A phenylalanine on a loop, next to an arginine, is the most distinctive residue of this site on a bacterial DUF7508 domain-containing protein.

The target's sequence is: MIDGRGWSDAADAAALPGHMGVYELADAAGRVLYIGCAGGRSRFGLRGEVCDALGRIDGASRFRVEVTTAYLTRHRELLMRHQAAHGGLPAANGPVPGLGRLSPG

The starting minibinder, 68 residues long, is: SEEEREEYFQNLVVNLELIRDNPPESEAERREQRAAARFLYSTARRLFPRHPGFRRFRRLYERVRRAL

Modelled complex:
């Protein structure tokens, strides 16, 4: 499970494989800033999505991933768990979860 | 670039193999995997129909489709 994993430094993101799955980005304090996924529409899978998001999201310096073929289900689950635990979605996800570059696979 | 294009095809292969090797645990996951496999195949057929690995990819897709 992704939420039981330690964080990787952003510098390691280029070594990610191009698998489908879900990911979280965090700041240096470990605060989750964004939860995303990489499906079949993602040309470079988790590597491409994580690298792109790290470049776009201020303060994001750590990431963690979970390879999964059920990436839409897991993505929704991670968002709902975050909302239940913190009273809202991560700051970079915004109020409309479907507007990001979600890849239905 | 040719390197990026080849990486793209290999990602399609690896991801279809992940679907093959990870049976769904619910009907919602089955629907999701079915859609993902269909999209991977559609992409390969559109962008890589003459790639040397395409026929093997198509055969893999047919096996995955029948299992889902």
């Amino acid at each position: 499970m992704i939420d039981g994993r330690g964080w990787s430094d952003a510098a390691d993101a280029a070594a990610l494989p191009g698998h489908m799955g879900v990911y979280e980005l965090a700041d240096a304090a470990g605060r989750v800033l964004y939860i995303g996924c990489a499906g079949g529409r993602s040309r470079f899978g988790l590597r491409g999505e994580v690298c792109d998001a790290l470049g776009r999201i201020d303060g994001a310096s750590r990431f963690r991933v979970e390879v999964t073929t059920a990436y839409l289900t897991r993505h929704r689950e991670l968002l709902m768990r975050h909302q239940a635990a913190h009273g809202g979605l991560p700051a970079a996800n915004g109020p409309v979860p479907g507007l990001g570059r979600l890849s239905p696979g | 670039s040719e390197e990026e294009r080849e990486e793209y095809f290999q990602n399609l292969v690896v991801n279809l193999e992940l679907i093959r090797d990870n049976p769904p645990e619910s009907e919602a996951e089955r629907r999701e995997q079915r859609a993902a496999a269909r999209f991977l195949y559609s992409t390969a057929r559109r962008l890589f129909p003459r790639h040397p690995g395409f026929r093997r990819f198509r055969r893999l897709y047919e096996r995955v489709r029948r299992a889902l």

Nothing here is measured: the structures are computed, and the effect of each replacement is inferred from them. The binder meets the target with its first two helices. Every replacement is in the binder, and each design is compared with the reference, the best so far.

The first design carries N15T and Q33G. Asn15 hydrogen-bonds to the backbone of target Gly18 and Met20, and Gln33 to target Thr69. Is this design worse at binding than the reference?

Result: Yes, it is predicted to be far worse, with no reliable placement on the target. Losing an amide from each helix may remove important hydrogen bonds.

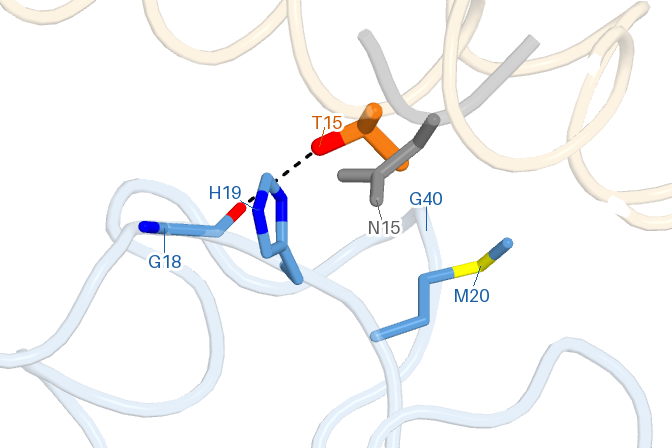
N15T beside target Gly18, His19 and Met20, with the old side chain gray, the new one orange and the target blue. Each close-up shows one of several predicted models, with close polar atoms joined by dashes; some don't hold up in repeat predictions, and the text doesn't count them.

Now take N15R, E32L and Q33F. Besides those same amides, this removes Glu32, which hydrogen-bonds to the backbone of target Tyr71, Leu72 and Thr73. What happens to the interaction?

Result: It is predicted to loosen greatly, and the binder's position becomes uncertain. Leucine and phenylalanine side chains cannot hydrogen-bond, and arginine may be too long.

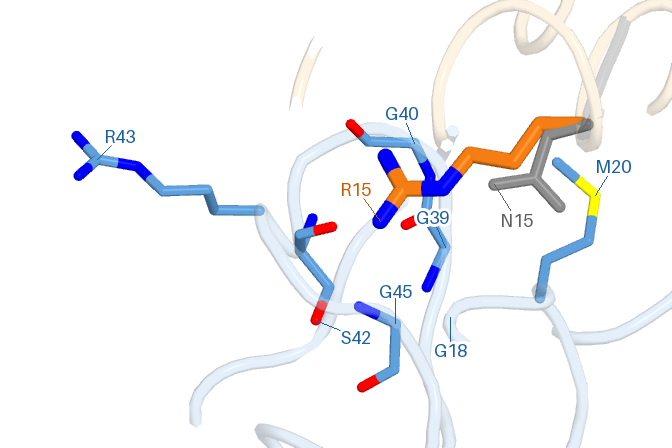
N15R near target Gly18, Met20 and Arg43.

Consider E7R, Y8W and L18Q in the first helix. Glu7 forms a salt bridge with target Arg47, Tyr8 lies against target Arg43, and Leu18 against target His19. True or false: the binder no longer binds as well?

Result: False; predicted binding is far better, and this becomes the reference. Gln18 hydrogen-bonds to the backbone of target Met20 and touches His19 and Thr69. Trp8 keeps the Arg43 contact, while Arg7 gives up the salt bridge. Binder Asn15 loses its backbone bonds, and Asn11 gains one to target Gly18. Glutamine plausibly suits the loop's available backbone, but the three replacements share the credit.

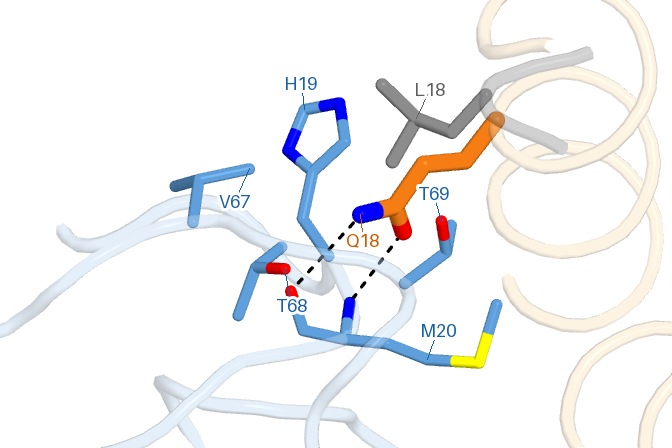
L18Q among target His19, Met20 and Thr69.

Next come V14E, Q18Y and F39R. Val14 touches target His19, Gln18 bonds to target Met20, and Phe39 rests on target Gly40 and Arg41. Should we prioritize this design?

Result: No; predicted binding falls sharply, leaving no trustworthy arrangement. Tyrosine may not fit in glutamine's place, and the new arginine may repel target Arg41.

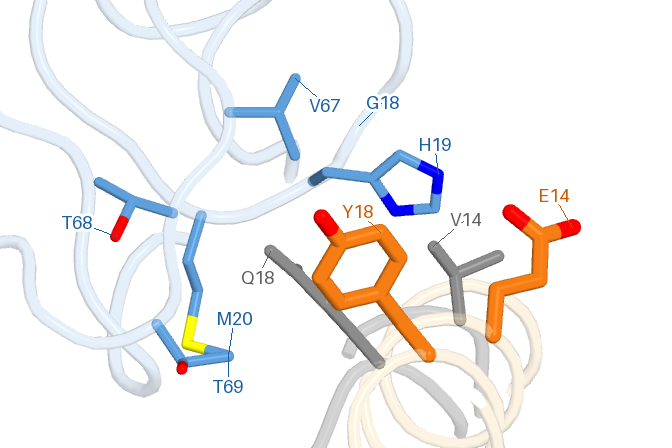
Q18Y and V14E near target His19, Met20 and Thr69.

Q18H and Q33A replace two glutamines that both touch target Thr69. Does this design bind worse than the reference?

Result: Yes, much worse by prediction, and its docking is unresolved. Histidine may not reproduce glutamine's reach, and alanine's side chain offers no hydrogen bond.

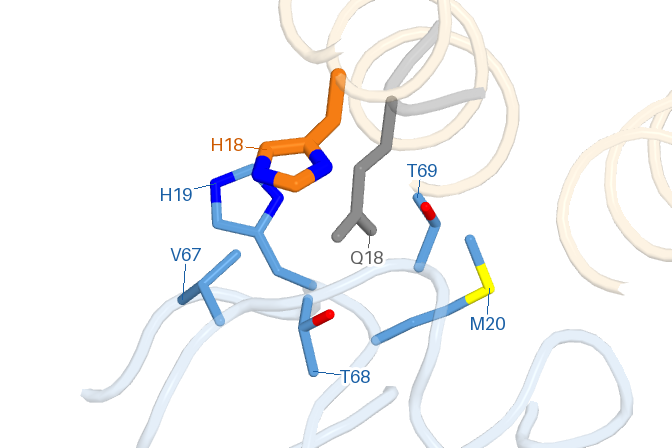
Q18H beside target His19, Met20 and Thr69.

I19V removes one carbon from Ile19, which sits against target Met20. What does that do to the interaction?

Result: It loosens it greatly in the prediction. Val19 only grazes target Met20 and Thr69, and binder Glu29 loses a hydrogen bond to Thr69. The fit here seems to depend closely on side-chain shape.

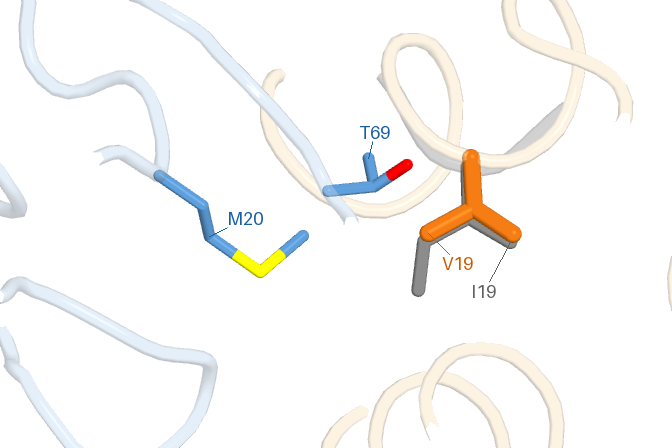
I19V next to target Met20 and Thr69.

E29V, in the second helix, replaces a glutamate that hydrogen-bonds to target Thr69 and touches Ala70. True or false: the binder now binds less well?

Result: False; it is predicted to bind better and becomes the reference. Val29 keeps the Ala70 contact without the hydrogen bond. That bond appears dispensable, though the contacts do not explain the gain.

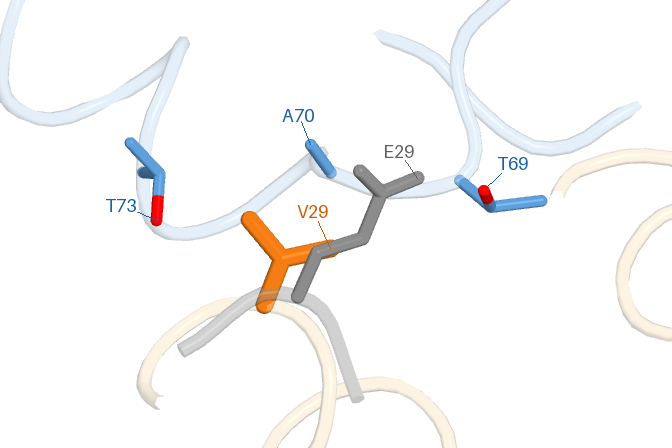
E29V near target Thr69, Ala70 and Thr73.

Try E4D, N11D and F39Y. Glu4 brushes target Arg43 and Phe44, Asn11 bonds to the backbone of target Gly18 and Arg43, and Phe39 lies on target Gly40 and Arg41. Is this one to prioritize?

Result: No; expected binding drops steeply. Tyr39 keeps its contacts and Asp4 has no steady partner. Asp11 gains a salt bridge with target Arg47 but loses both backbone bonds, probably because aspartate cannot donate them. Binder Gln18 also leaves target His19 and Met20, and binder Arg7 sits near the like-charged Arg47.

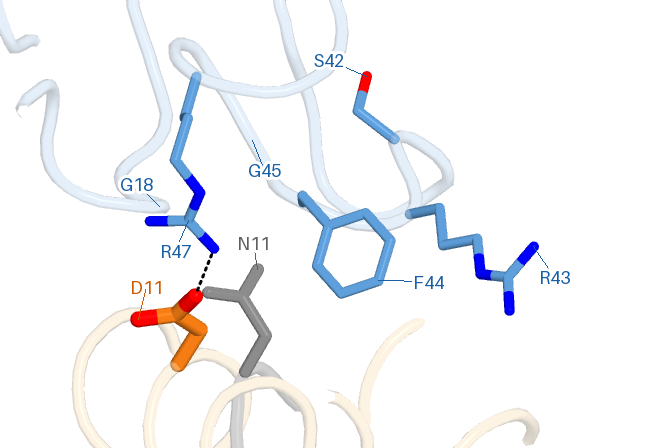
N11D among target Gly18, Arg43, Phe44 and Arg47.

E32K reverses the charge of Glu32, which bonds to the backbone of target Leu72 and Thr73 and to the Thr73 side chain. Is binding worse?

Result: Yes, far worse in the prediction, with no dependable binding position. Backbone NH groups at the start of a target helix favor an acceptor such as glutamate, which lysine presumably cannot replace.

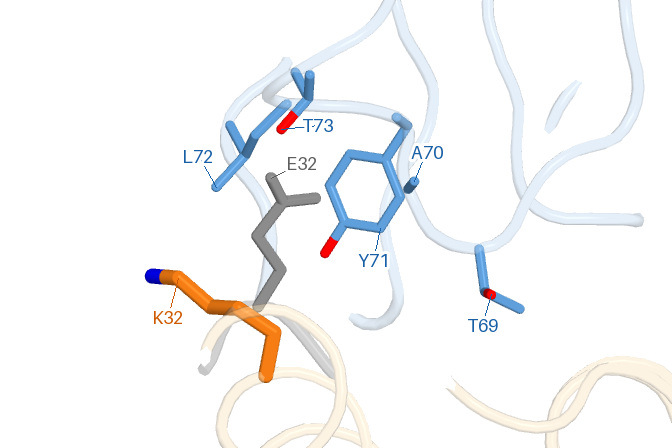
E32K facing target Tyr71, Leu72 and Thr73.

Take W8Y, I19P and A28L together. Trp8 covers target Arg43 and Phe44, Ile19 touches target Met20, and Ala28 has no steady partner. How does the interaction respond?

Result: It is predicted to weaken greatly, and no convincing complex emerges. Proline may distort the first helix, although the other replacements could contribute.

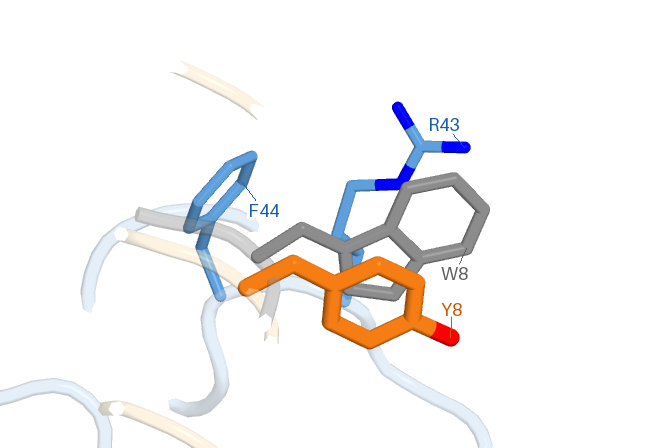
W8Y beside target Arg43 and Phe44.

Now pair V29E with L40S. Val29 touches target Ala70, and binder Leu40 lies against target Gly40. True or false: this design binds less well than the reference?

Result: False; predicted binding improves, and both replacements carry forward. Glu29 regains its bond to target Thr69, while Ser40 scarcely reaches the target. Binder Asn15 now bonds to the backbone of target Gly40, and binder Ala36 meets target Met20. With glutamate restored, only L40S separates this design from the third, which it surpasses. The smaller serine may let the helices settle closer to the target.

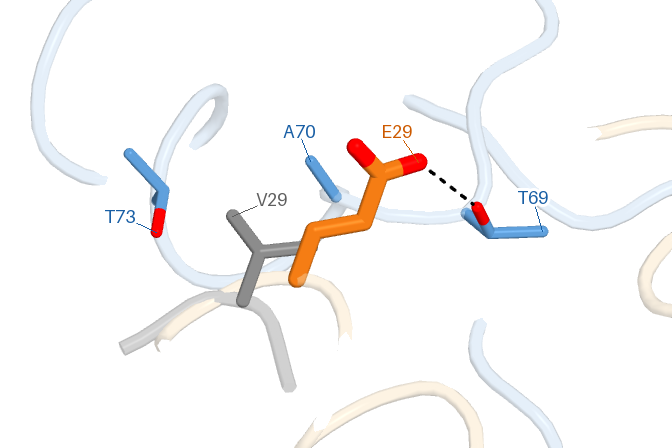
V29E near target Thr69, Ala70 and Thr73.

E32L comes alone this time. Glu32 touches target Ala70 and Leu72 and bonds to the Thr73 backbone. Should it get priority?

Result: No; predicted binding falls a long way, and the binder cannot be placed with confidence. Leucine could offer nonpolar contact, but this spot apparently needs the carboxylate.

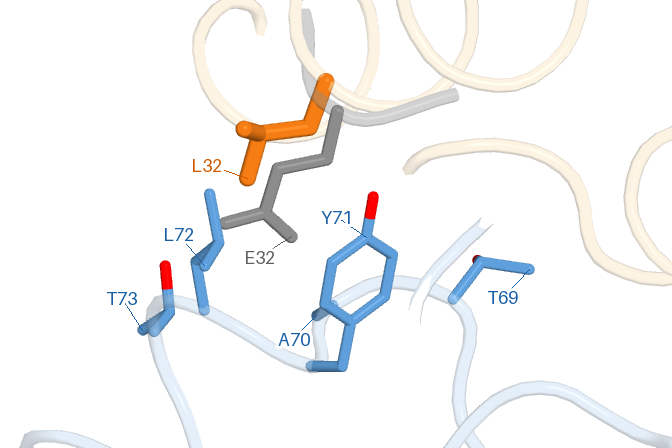
E32L facing target Ala70, Leu72 and Thr73.

Consider N15G, E29M and F39I. Asn15 bonds to target Gly40, Glu29 to target Thr69, and Phe39 rests against target Arg41. Is this design the weaker binder?

Result: Yes, by a wide predicted margin, and its placement is uncertain. Glycine removes a hydrogen bond and may destabilize the helix, while isoleucine lacks a flat face for the arginine.

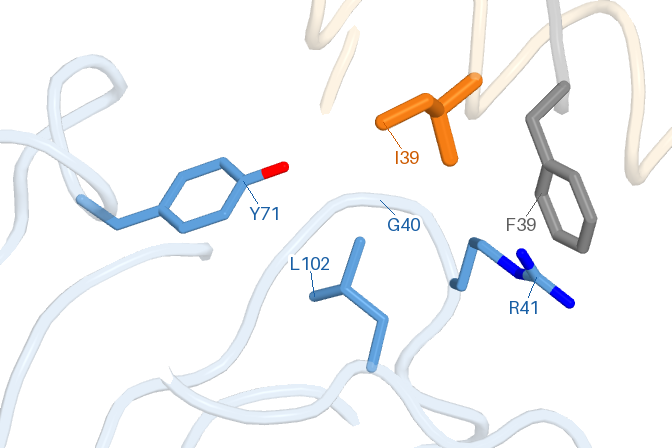
F39I near target Gly40, Arg41 and Tyr71.

N15L and Q18P replace amides that bond to the backbone of target Gly40 and Met20, respectively. What do they do to the interaction?

Result: They loosen it greatly in the model. The binder sits differently, and neither new residue holds a steady contact. Both side-chain hydrogen bonds are gone, and proline probably strains the helix.

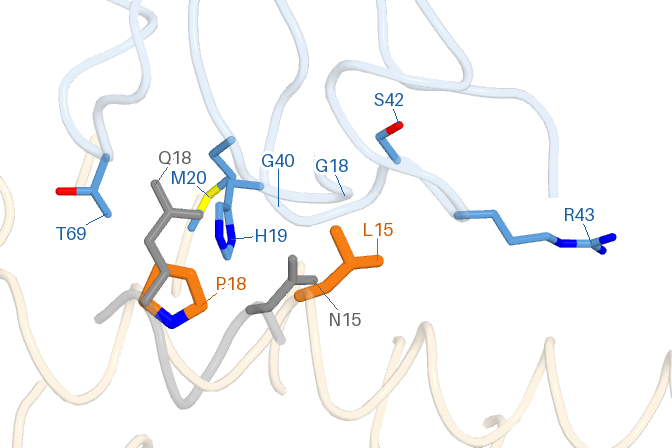
N15L and Q18P near target His19, Met20 and Gly40.

Next are R7E, I19L and E32D. Arg7 grazes target Phe44, Ile19 touches target Met20, and Glu32 bonds to the backbone of target Thr73. True or false: binding suffers?

Result: True; it is predicted to suffer badly. Glu7 restores the salt bridge with target Arg47, and Leu19 touches target Met20 and Thr69. Yet Asp32 keeps only a contact with target Leu72, and binder Asn15 loses its backbone bond. Aspartate may have the charge without the reach.

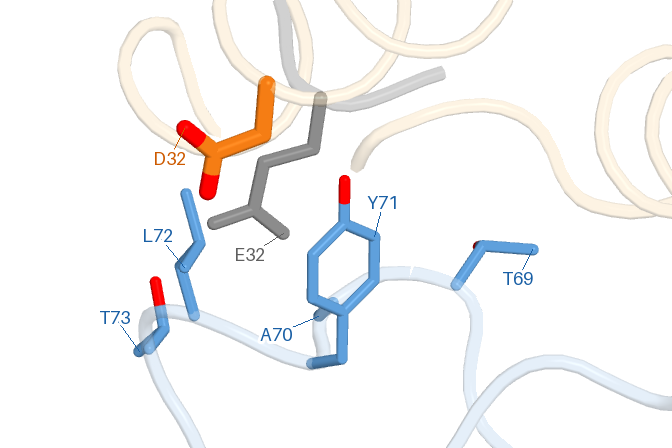
E32D facing target Ala70, Leu72 and Thr73.

Combine N11D with A28V. Asn11 bonds to the backbone of target Gly18 and touches Arg43 and Phe44, while Ala28 just brushes target Thr73. Would you prioritize this design?

Result: Better not; expected binding is far lower, with no settled position. Aspartate again removes a hydrogen-bond donor, though valine could also crowd the target.

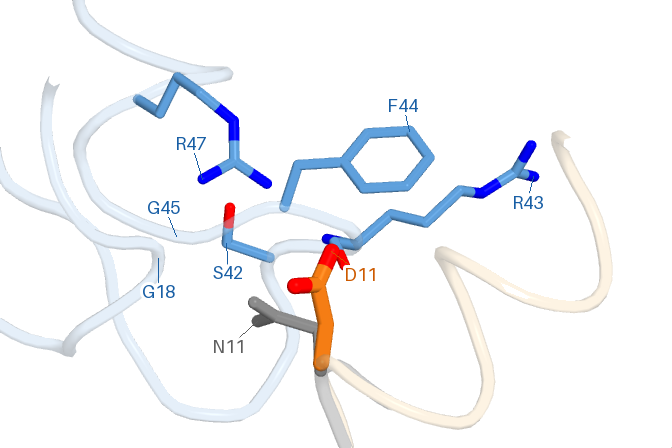
N11D among target Gly18, Arg43 and Phe44.

I19M puts a longer, unbranched chain where Ile19 meets target Met20. Does it bind worse than the reference?

Result: Yes, far worse by prediction. Met19 still touches target Met20, but binder Asn11 and Asn15 lose their backbone bonds. As with valine, a change of shape seems to disturb contacts elsewhere.

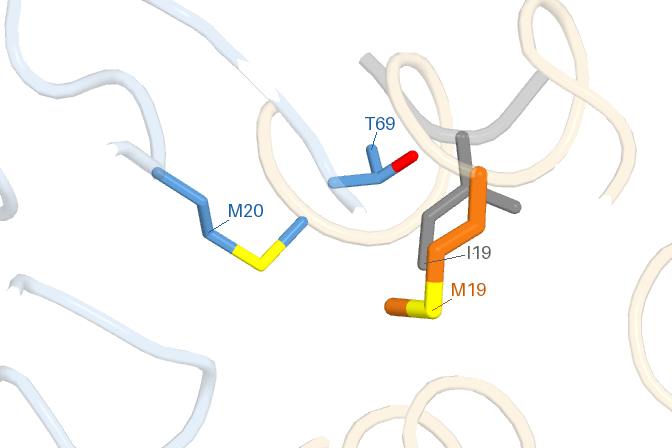
I19M next to target Met20 and Thr69.

Now try W8Y, Q18Y and Y61F. Trp8 lies against target Arg43, Gln18 bonds to target Met20, and Tyr61, in the third helix, makes no steady target contact. What becomes of the interaction?

Result: It is predicted to loosen greatly, leaving the complex ill-defined. Losing the Gln18 amide is a plausible cause, but it is not tested alone.

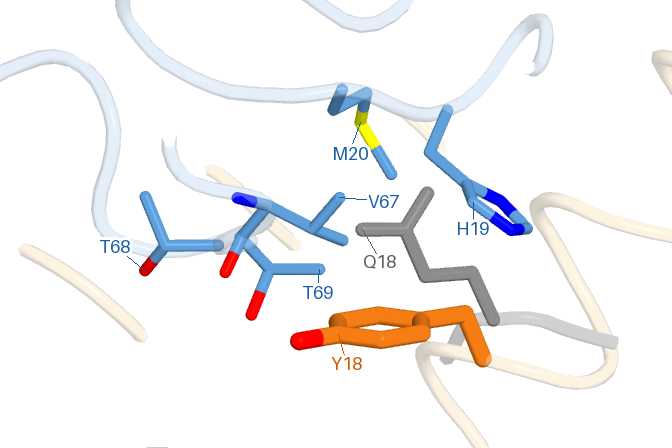
Q18Y beside target His19, Met20 and Thr69.

Take N11S, N15W and E29T. Asn11, Asn15 and Glu29 hydrogen-bond to target Gly18, Gly40 and Thr69, respectively. True or false: the binder no longer binds as well?

Result: True; predicted binding is much weaker, and no credible docking is found. Serine may be too short to reach the backbone, and tryptophan too bulky for asparagine's space.

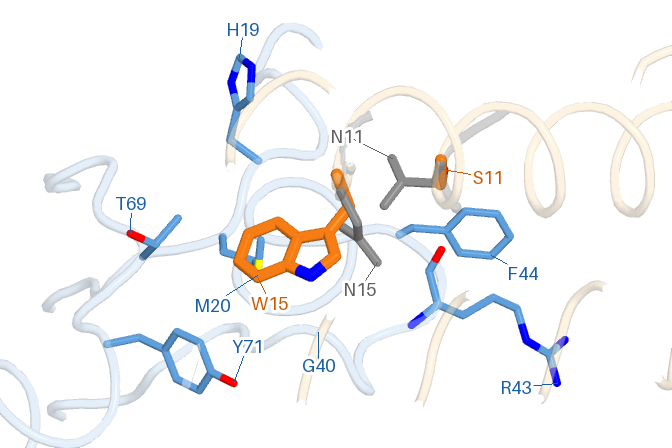
N15W and N11S near target Met20, Gly40 and Arg43.

The best design overall is the one made with V29E and L40S. It differs from the start by E7R, Y8W, L18Q and L40S, and is predicted to bind far better, with a confidently modelled interface.

Its sequence is: SEEERERWFQNLVVNLEQIRDNPPESEAERREQRAAARFSYSTARRLFPRHPGFRRFRRLYERVRRAL

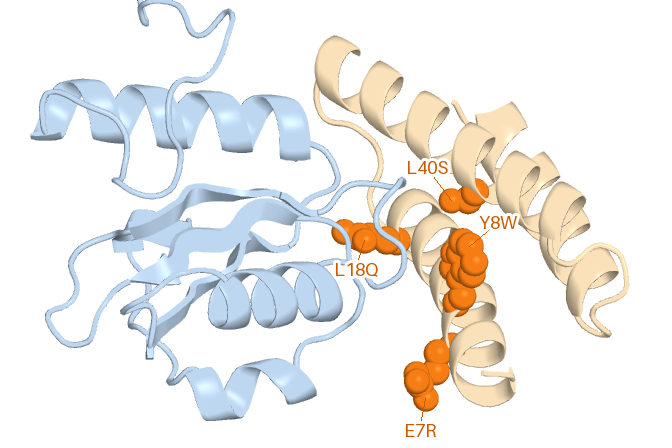
The whole final complex, target pale blue and binder pale orange, with side chains that differ from the start as orange spheres.

So what does this target want? The predictions favor polar side chains that reach its backbone: binder Asn11 for target Gly18, Asn15 for Gly40, Gln18 for Met20, and Glu32 for Thr73. Binder Gln33 adds a bond to target Thr69. The case for Glu32 is the most direct, since the amides are only ever replaced alongside other residues.

Around these bonds, the predictions favor isoleucine at binder position 19 against target Met20, and a small serine at binder position 40. Aromatic rings at binder positions 8 and 39 lie against target Arg43 and Arg41, though their roles are not isolated. Binder position 29 accepts valine or glutamate.

The predictions argue against lysine or leucine at binder position 32, valine or methionine at 19, and probably proline in the first helix. They also discourage chasing a salt bridge with target Arg47 at the expense of backbone hydrogen bonds.